# Mutating a minibinder against a mycobacterial winged helix-turn-helix protein

The target is a winged helix-turn-helix domain-containing protein from Mycobacteriaceae.

Target sequence: MSPETPIQTAAQKRLAAKAARQRVCERELEREIYDAAVVQGLTQRQISELVASQSQATIQRILRRIADDPTMLDVKPAEIIDQRTAGIITTQQMMERLLGWSYSVGRVVRINGVATDSYIAGDWDSIETAFYRGQLTGDEFQRLADRQPHADTR

Starting minibinder sequence: FSMRERADFYVFLFGERAERAGYMLRRGNYEEAYLFARKALMFIERFLRELERSRELSEEEKRRYRREIEEIRREIEELKREARRLM

The two are predicted to dock like this:
Amino acid sequence: MSPETPIQTAAQKRLAAKAARQRVCERELEREIYDAAVVQGLTQRQISELVASQSQATIQRILRRIADDPTMLDVKPAEIIDQRTAGIITTQQMMERLLGWSYSVGRVVRINGVATDSYIAGDWDSIETAFYRGQLTGDEFQRLADRQPHADTR
Amino acid sequence: FSMRERADFYVFLFGERAERAGYMLRRGNYEEAYLFARKALMFIERFLRELERSRELSEEEKRRYRREIEEIRREIEELKREARRLM
């Protein structure tokens, strides 16, 4: 183990796993709220009463965000990584899904070759963020990066 | 993917990482920029070792890729130092 890679204690790992599970549950709850409203026809008041921990105004904001961007319903790379961290899926299952994902690489907006203060995000950002936070190993990150050459050789 | 294809992609990726670190600095996200730059440098060093060991590339190709990557590495090192100074 390198001097630059701190050893995580069992307690640190349990905390990270619990936090990841909470994030996963939040995403799953949002999908269930959407299904309740759009497929099952429940009112926002009924949904708020069933959830109990979220106000009707919060339910409305969630539904508006999903209506504005339906991809919020997708299980995206950051959530897939959280699922592994929480112990919900295995490393192999995570890697199969991450390797199969079609990524866009985030970039700084350039005007006449000069970098600006504007950034266009890409979902590869989630992989890089996970790597720098230690949620992915160097080997995992390299395997994912090795699968991207076609997107960037043009 | 061949080593040449991988090297082309990594030169692109490392360049974009330098730009993102610079963006983080301009936005005042100094700690995040520092940590990001540090991890980017670790991965650059890992790839440089792999490039050196490759049997798929000529020595001229290796020197060309090494030169490009080293230039980016120096830029990220400067960004890392600046981020640490401003933290």

Every structure and every effect on binding described here is predicted by computation rather than measured.

## 1. Lysine 39 to phenylalanine

Lys39, in the binder's second helix, lies against the target's Phe131 and Tyr132. Mutating it to phenylalanine leaves predicted affinity about the same. The ring meets the same two residues, so aromatic character seems to add little here. The starting design remains the template, the design on which the next variant is built.

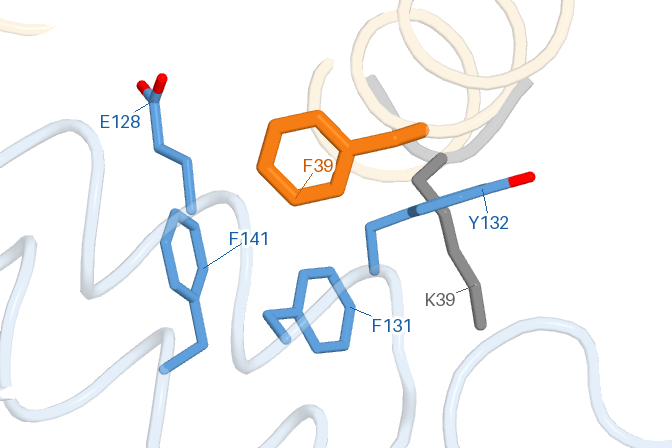
Binder lysine 39 (gray) to phenylalanine (orange), with target Glu128, Phe131, Tyr132 and Phe141 in blue. Each close-up shows one of several predicted models, with close polar atoms joined by dashes; the text goes by what most predictions agree on, which may be fewer bonds.

## 2. Phenylalanine 1 to histidine

Phe1, in the binder's N-terminal loop, touches target Arg147, Pro149 and His150. The histidine variant ranks level with the template and is not kept. Histidine gives up Arg147, retains the other two partners and hydrogen-bonds to His150, a gain that may offset the loss.

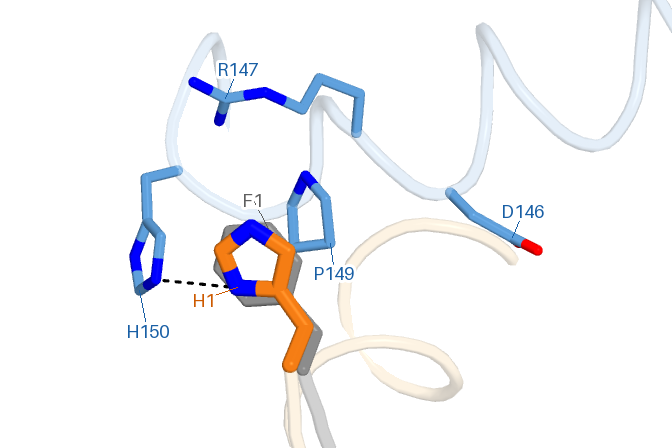
Binder phenylalanine 1 to histidine, beside target Arg147, Pro149 and His150.

## 3. Leucine 13 to methionine

In the binder's first helix, Leu13 only grazes target Trp124 and Glu128. Methionine is predicted to make little difference to binding, so leucine stays. The longer side chain rests more fully against Trp124, but the cost of ordering a flexible chain may cancel the benefit.

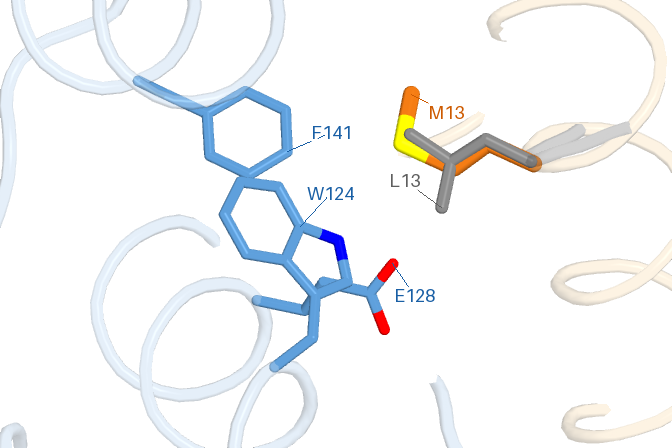
Binder leucine 13 to methionine, with target Trp124, Glu128 and Phe141.

## 4. Phenylalanine 43 to methionine

Phe43, in the binder's second helix, sits against target Phe141 and Gln142. With methionine, predicted affinity is essentially unchanged, and the template stands. Met43 keeps both contacts and also reaches target Phe131, which suggests that a sizeable hydrophobic side chain can serve here without a ring.

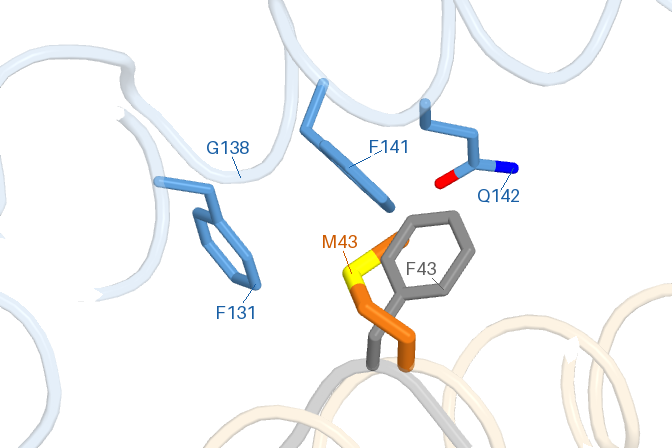
Binder phenylalanine 43 to methionine, near target Phe131, Phe141 and Gln142.

## 5. Glutamate 19 to aspartate

Glu19, in the binder's first helix, forms a salt bridge with target Arg110. Shortening it to aspartate gives a better predicted binder, which becomes the template.

Asp19 preserves the bridge and adds contact with target Val108, while binder Glu16 settles against target Arg107. With one methylene fewer, aspartate probably supplies the same charge with a closer fit and less freedom to lose on binding.

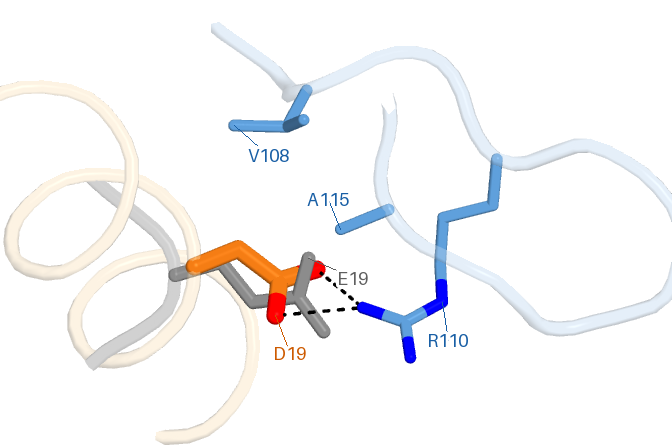
Binder glutamate 19 to aspartate, with target Val108 and Arg110.

## 6. Lysine 39 to tryptophan

Tryptophan replaces binder Lys39, the neighbour of target Phe131 and Tyr132. The variant ranks neither better nor worse and is set aside. The indole keeps both neighbours and extends to target Glu128 and Phe141. Bulk is apparently tolerated here, though the contacts do not explain why wider coverage brings no gain.

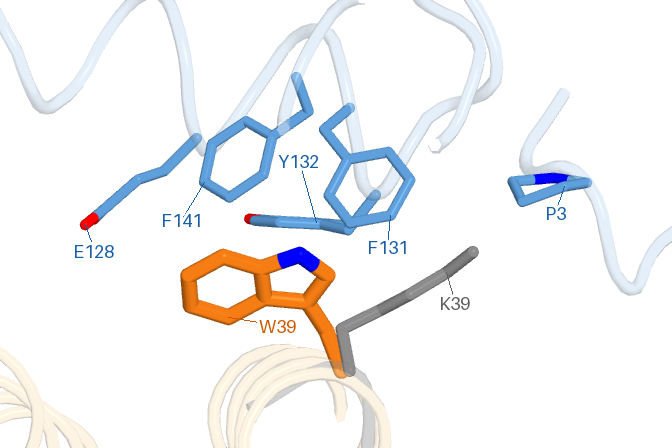
Binder lysine 39 to tryptophan, among target Glu128, Phe131, Tyr132 and Phe141.

## 7. Glutamate 16 to aspartate

Glu16, in the binder's first helix, lies along target Arg107. Shortening it to aspartate is predicted to impair binding, and glutamate is retained.

Asp16 loses the arginine and places its carboxylate near that of target Glu128, where repulsion is likely. The same mutation that helped one helical turn away thus appears to leave this charge in less suitable surroundings.

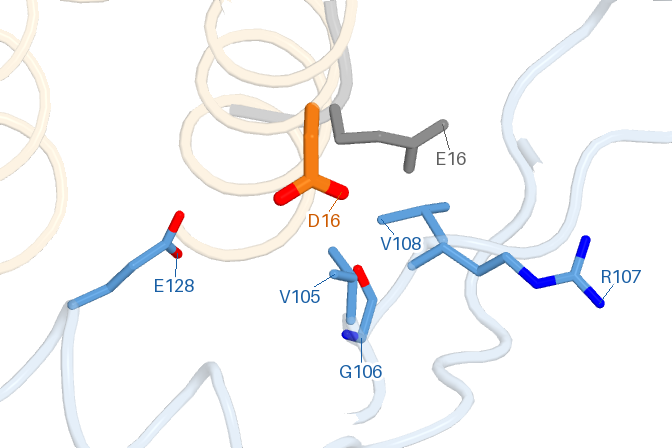
Binder glutamate 16 to aspartate, with target Arg107, Val108 and Glu128.

## 8. Aspartate 19 to tyrosine

Binder Asp19 touches target Val108 and pairs with target Arg110. The tyrosine variant is a far poorer predicted binder and is discarded. Its modelled placement is too uncertain for contacts to be assigned. Plausibly, a large neutral ring cannot stand in for the charge that both glutamate and aspartate offer to Arg110.

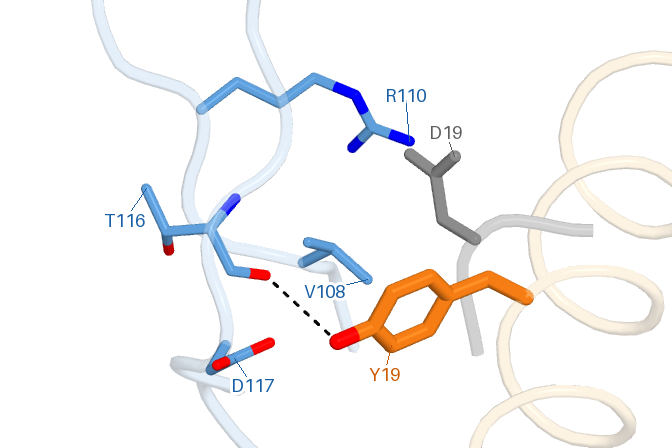
Binder aspartate 19 to tyrosine, with target Val108, Arg110 and Asp117.

## 9. Tyrosine 10 to phenylalanine

Tyr10, in the binder's first helix, rests on target Ala145 and hydrogen-bonds to target Asp146. Predicted affinity is lower with phenylalanine, so tyrosine stays.

The ring still meets Ala145, but the bond to Asp146 disappears with the hydroxyl. Binder Arg46 and Glu50 also lose hydrogen bonds to target Gln142, although other contacts form nearby. The hydroxyl probably helps to anchor this polar region.

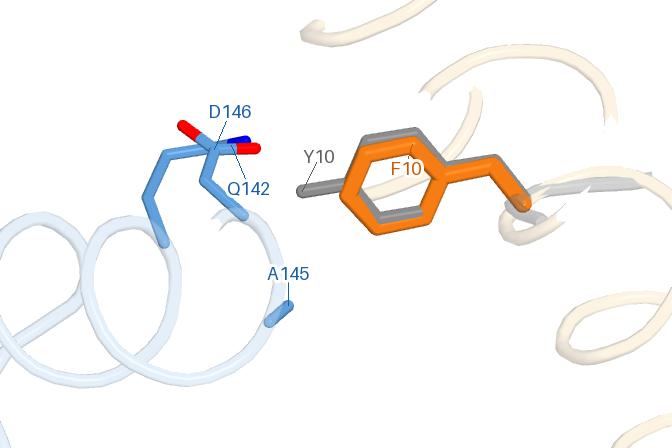
Binder tyrosine 10 to phenylalanine, beside target Gln142, Ala145 and Asp146.

## 10. Tyrosine 23 to proline and glutamate 50 to methionine

Tyr23, in the binder's first helix, covers target Val108, Asp117 and Tyr119, while Glu50, in its second, hydrogen-bonds to target Gln142. With proline and methionine in their respective places, the variant ranks worse, and neither mutation is kept.

Pro23 touches only Asp117, and Met50 merely brushes Gln142. Proline may also strain the helix, since it lacks a backbone amide hydrogen. This variant cannot show how much each mutation costs.

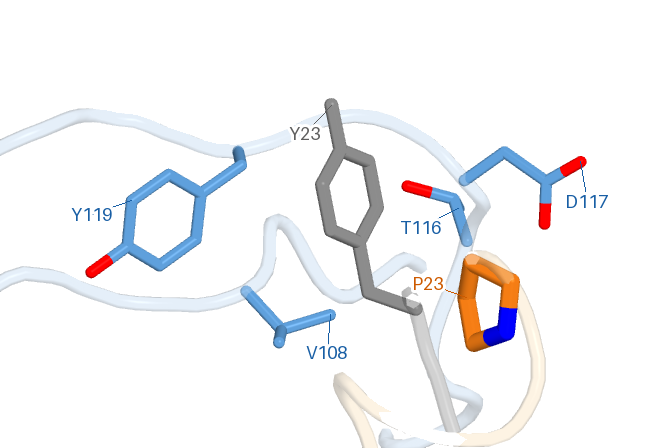
Binder tyrosine 23 to proline, with target Val108, Asp117 and Tyr119.

## 11. Tyrosine 23 to isoleucine

Here binder Tyr23, in contact with target Val108, Asp117 and Tyr119, is mutated alone, to isoleucine. The result is a poorer predicted binder, leaving the template as it was.

Ile23 holds Val108 and Asp117 but misses Tyr119, and binder Arg26 loses its hydrogen bond to the backbone of target Thr116. Both replacements at position 23 forfeit Tyr119, suggesting that the reach of the aromatic side chain matters.

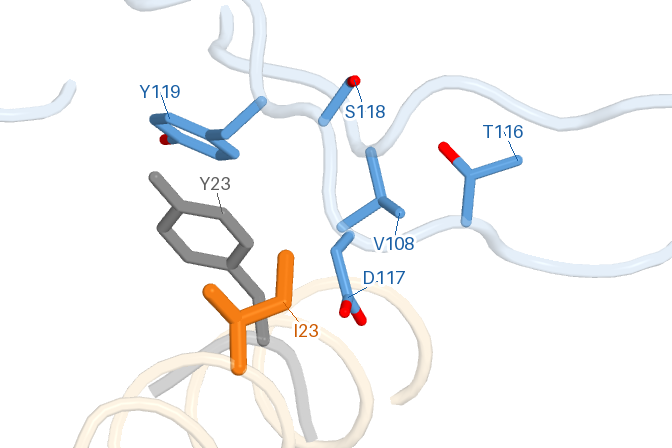
Binder tyrosine 23 to isoleucine, near target Val108, Thr116, Asp117 and Tyr119.

## 12. Lysine 39 to alanine

Alanine replaces binder Lys39 opposite target Phe131 and Tyr132. Predicted affinity is higher, and the mutation enters the template.

Ala39 still touches both rings, and contacts appear along the same helix: binder Glu32 with target Tyr132, binder Phe36 with target Glu128, and binder Met42 with target Pro3. Phenylalanine and tryptophan also removed the charge, without benefit, so the likelier explanation is that a small, helix-favouring residue lets its neighbours fit more closely.

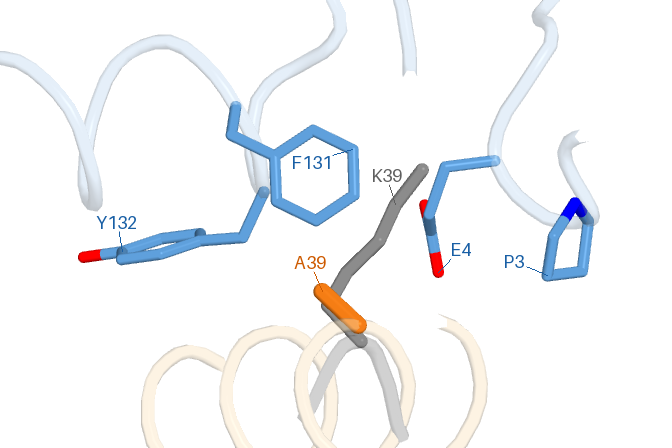
Binder lysine 39 to alanine, with target Pro3, Phe131 and Tyr132.

## 13. Phenylalanine 1 to proline and phenylalanine 12 to tryptophan

Binder Phe1 contacts target Arg147, Pro149 and His150, and Phe12, in the binder's first helix, contacts target Val105 and Arg107. Proline at position 1 and tryptophan at position 12 are together predicted to improve binding. Both are carried forward.

Pro1 retains Pro149 and His150, and Trp12 retains Val105, but each loses its arginine. These contacts do not account for the gain, and neither mutation can be credited alone.

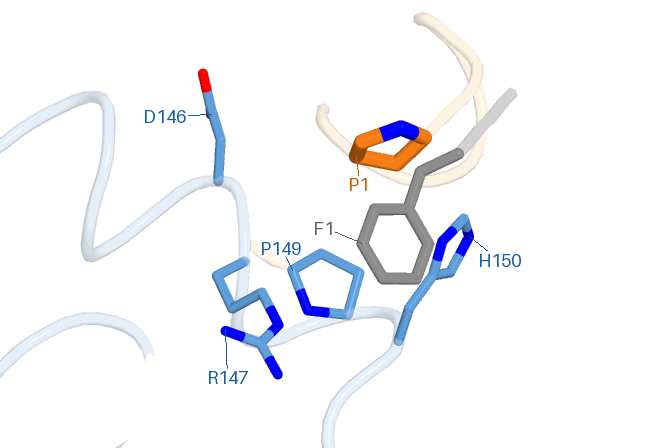
Binder phenylalanine 1 to proline, beside target Arg147, Pro149 and His150.

## 14. Arginine 6 to isoleucine and phenylalanine 43 to valine

Arg6, in the binder's first helix, forms a salt bridge with target Asp146, while binder Phe43 meets target Phe141 and Gln142. Mutating them to isoleucine and valine, respectively, lowers predicted affinity, and the pair is dropped.

Ile6 makes only glancing contact with target Asp146 and Pro149, and Val43 exchanges Gln142 for target Phe131. Binder Tyr10 also loses a hydrogen bond to the Asp146 backbone. The missing charge, the smaller hydrophobic side chain or both could be responsible.

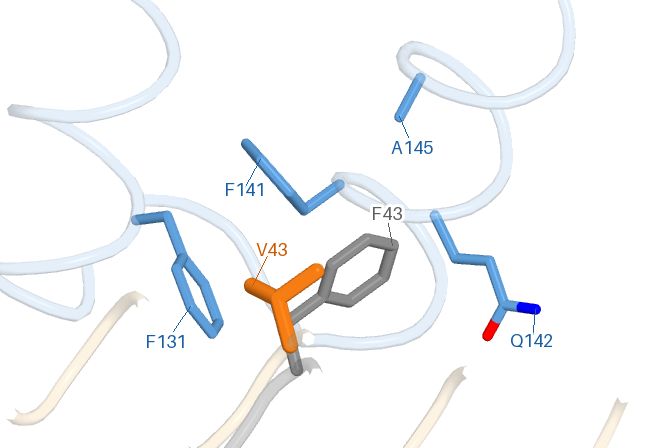
Binder phenylalanine 43 to valine, with target Phe131, Phe141 and Gln142.

## 15. Tryptophan 12 to asparagine

Binder Trp12 leans on target Val105. The asparagine variant ranks worse, so tryptophan remains. Asn12 finds no lasting partner, and binder Glu16 loses both its packing and its salt bridge with target Arg107. A large ring here probably covers the valine and helps to support the adjacent charge pair.

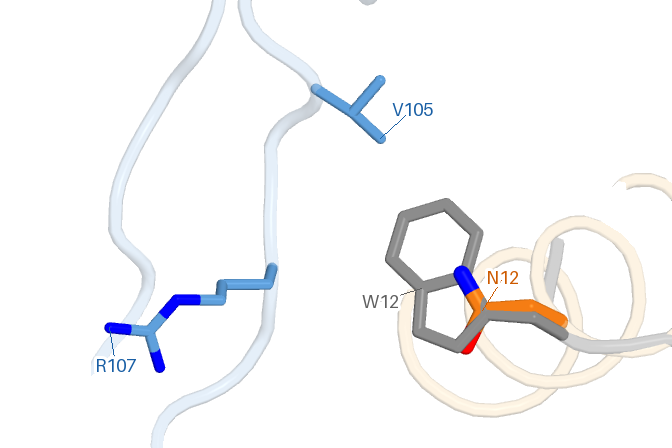
Binder tryptophan 12 to asparagine, with target Val105 and Arg107.

## 16. Arginine 46 to threonine

From the binder's second helix, Arg46 stretches across target Gly138, Asp139 and Gln142, forming a salt bridge to the aspartate and a hydrogen bond to the glutamine. Threonine is predicted to impair binding and is not adopted. Only a faint contact with Gln142 survives, presumably because threonine has neither the length nor the charge to engage this patch.

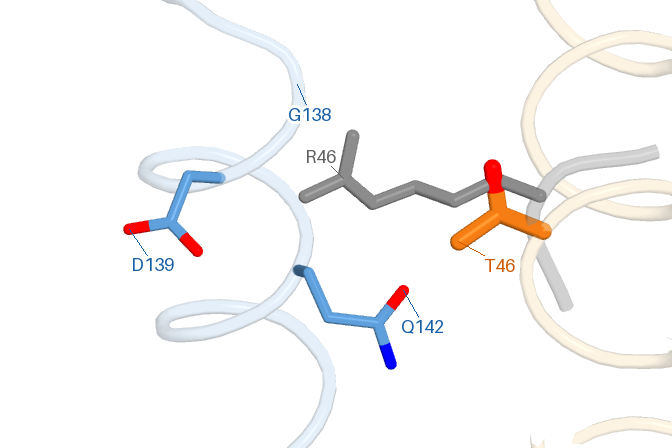
Binder arginine 46 to threonine, near target Gly138, Asp139 and Gln142.

## 17. Arginine 20 to lysine

Arg20, in the binder's first helix, forms salt bridges with target Asp125 and Glu128, and both touches and hydrogen-bonds to target Tyr119. The lysine variant ranks better and becomes the template.

Lys20 keeps both bridges and still touches Tyr119, though without the hydrogen bond, while binder Trp12 gains contact with target Arg107. The compact ammonium group may fit between the acids more easily, but the contacts leave the cause uncertain.

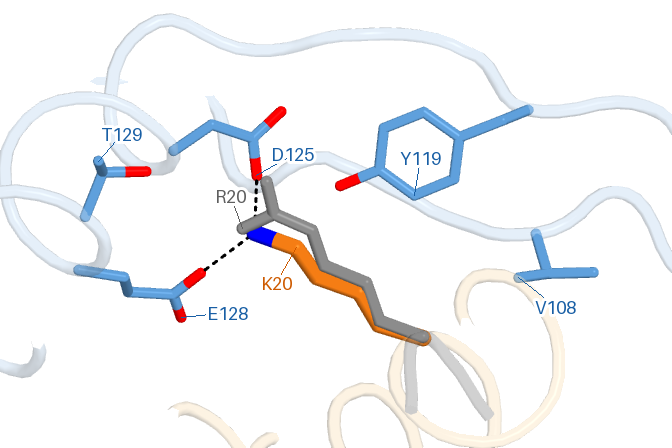
Binder arginine 20 to lysine, with target Tyr119, Asp125 and Glu128.

## 18. Methionine 42 to glutamate

Met42, in the binder's second helix, meets Pro3 and Glu4 in the target's N-terminal loop. Glutamate has no clear effect on predicted affinity, so methionine stays. Glu42 touches only Pro3, and the tolerance of such different chemistry suggests that this position contributes little.

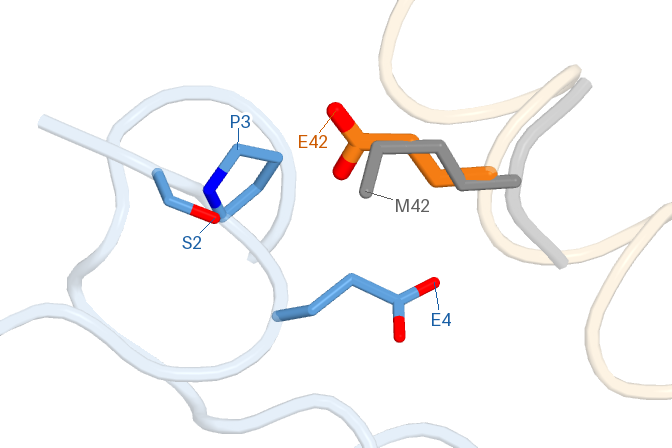
Binder methionine 42 to glutamate, beside target Ser2, Pro3 and Glu4.

## The resulting design and what the target favours

The best design is the variant from trial 17, a far better predicted binder than the start. It carries phenylalanine 1 to proline, phenylalanine 12 to tryptophan, glutamate 19 to aspartate, arginine 20 to lysine and lysine 39 to alanine.

Final sequence: PSMRERADFYVWLFGERADKAGYMLRRGNYEEAYLFARAALMFIERFLRELERSRELSEEEKRRYRREIEEIRREIEELKREARRLM

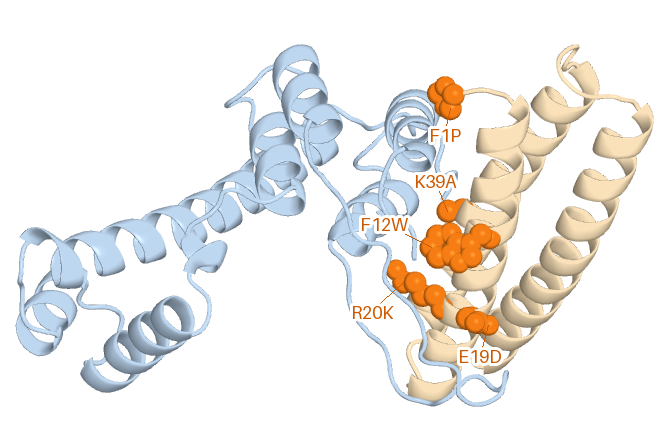
The whole final complex, with the target pale blue, the binder pale orange and side chains that differ from the start as orange spheres.

The predictions favour complementary charges on side chains of suitable length. On the binder's first helix, these are glutamate at 16 for target Arg107, aspartate at 19 for target Arg110, and lysine at 20 for target Asp125 and Glu128. On the second, arginine at 46 serves target Asp139 and Gln142. Binder Arg6 pairs with target Asp146, although its contribution is not isolated.

They also favour aromatic residues along the first helix: tyrosine at 10, with its hydroxyl for target Asp146; a large ring at 12 over target Val105; and tyrosine at 23 to reach target Tyr119. Opposite target Phe131 and Tyr132, alanine is the best residue tried at 39, while either phenylalanine or methionine at 43 suits target Phe141. Binder positions 1 and 42 appear more permissive.

The predictions argue against a bulky neutral residue at binder position 19, a shortened acid at 16, removal of the hydroxyl at 10, and smaller side chains that abandon the contacts at 12, 23 or 46.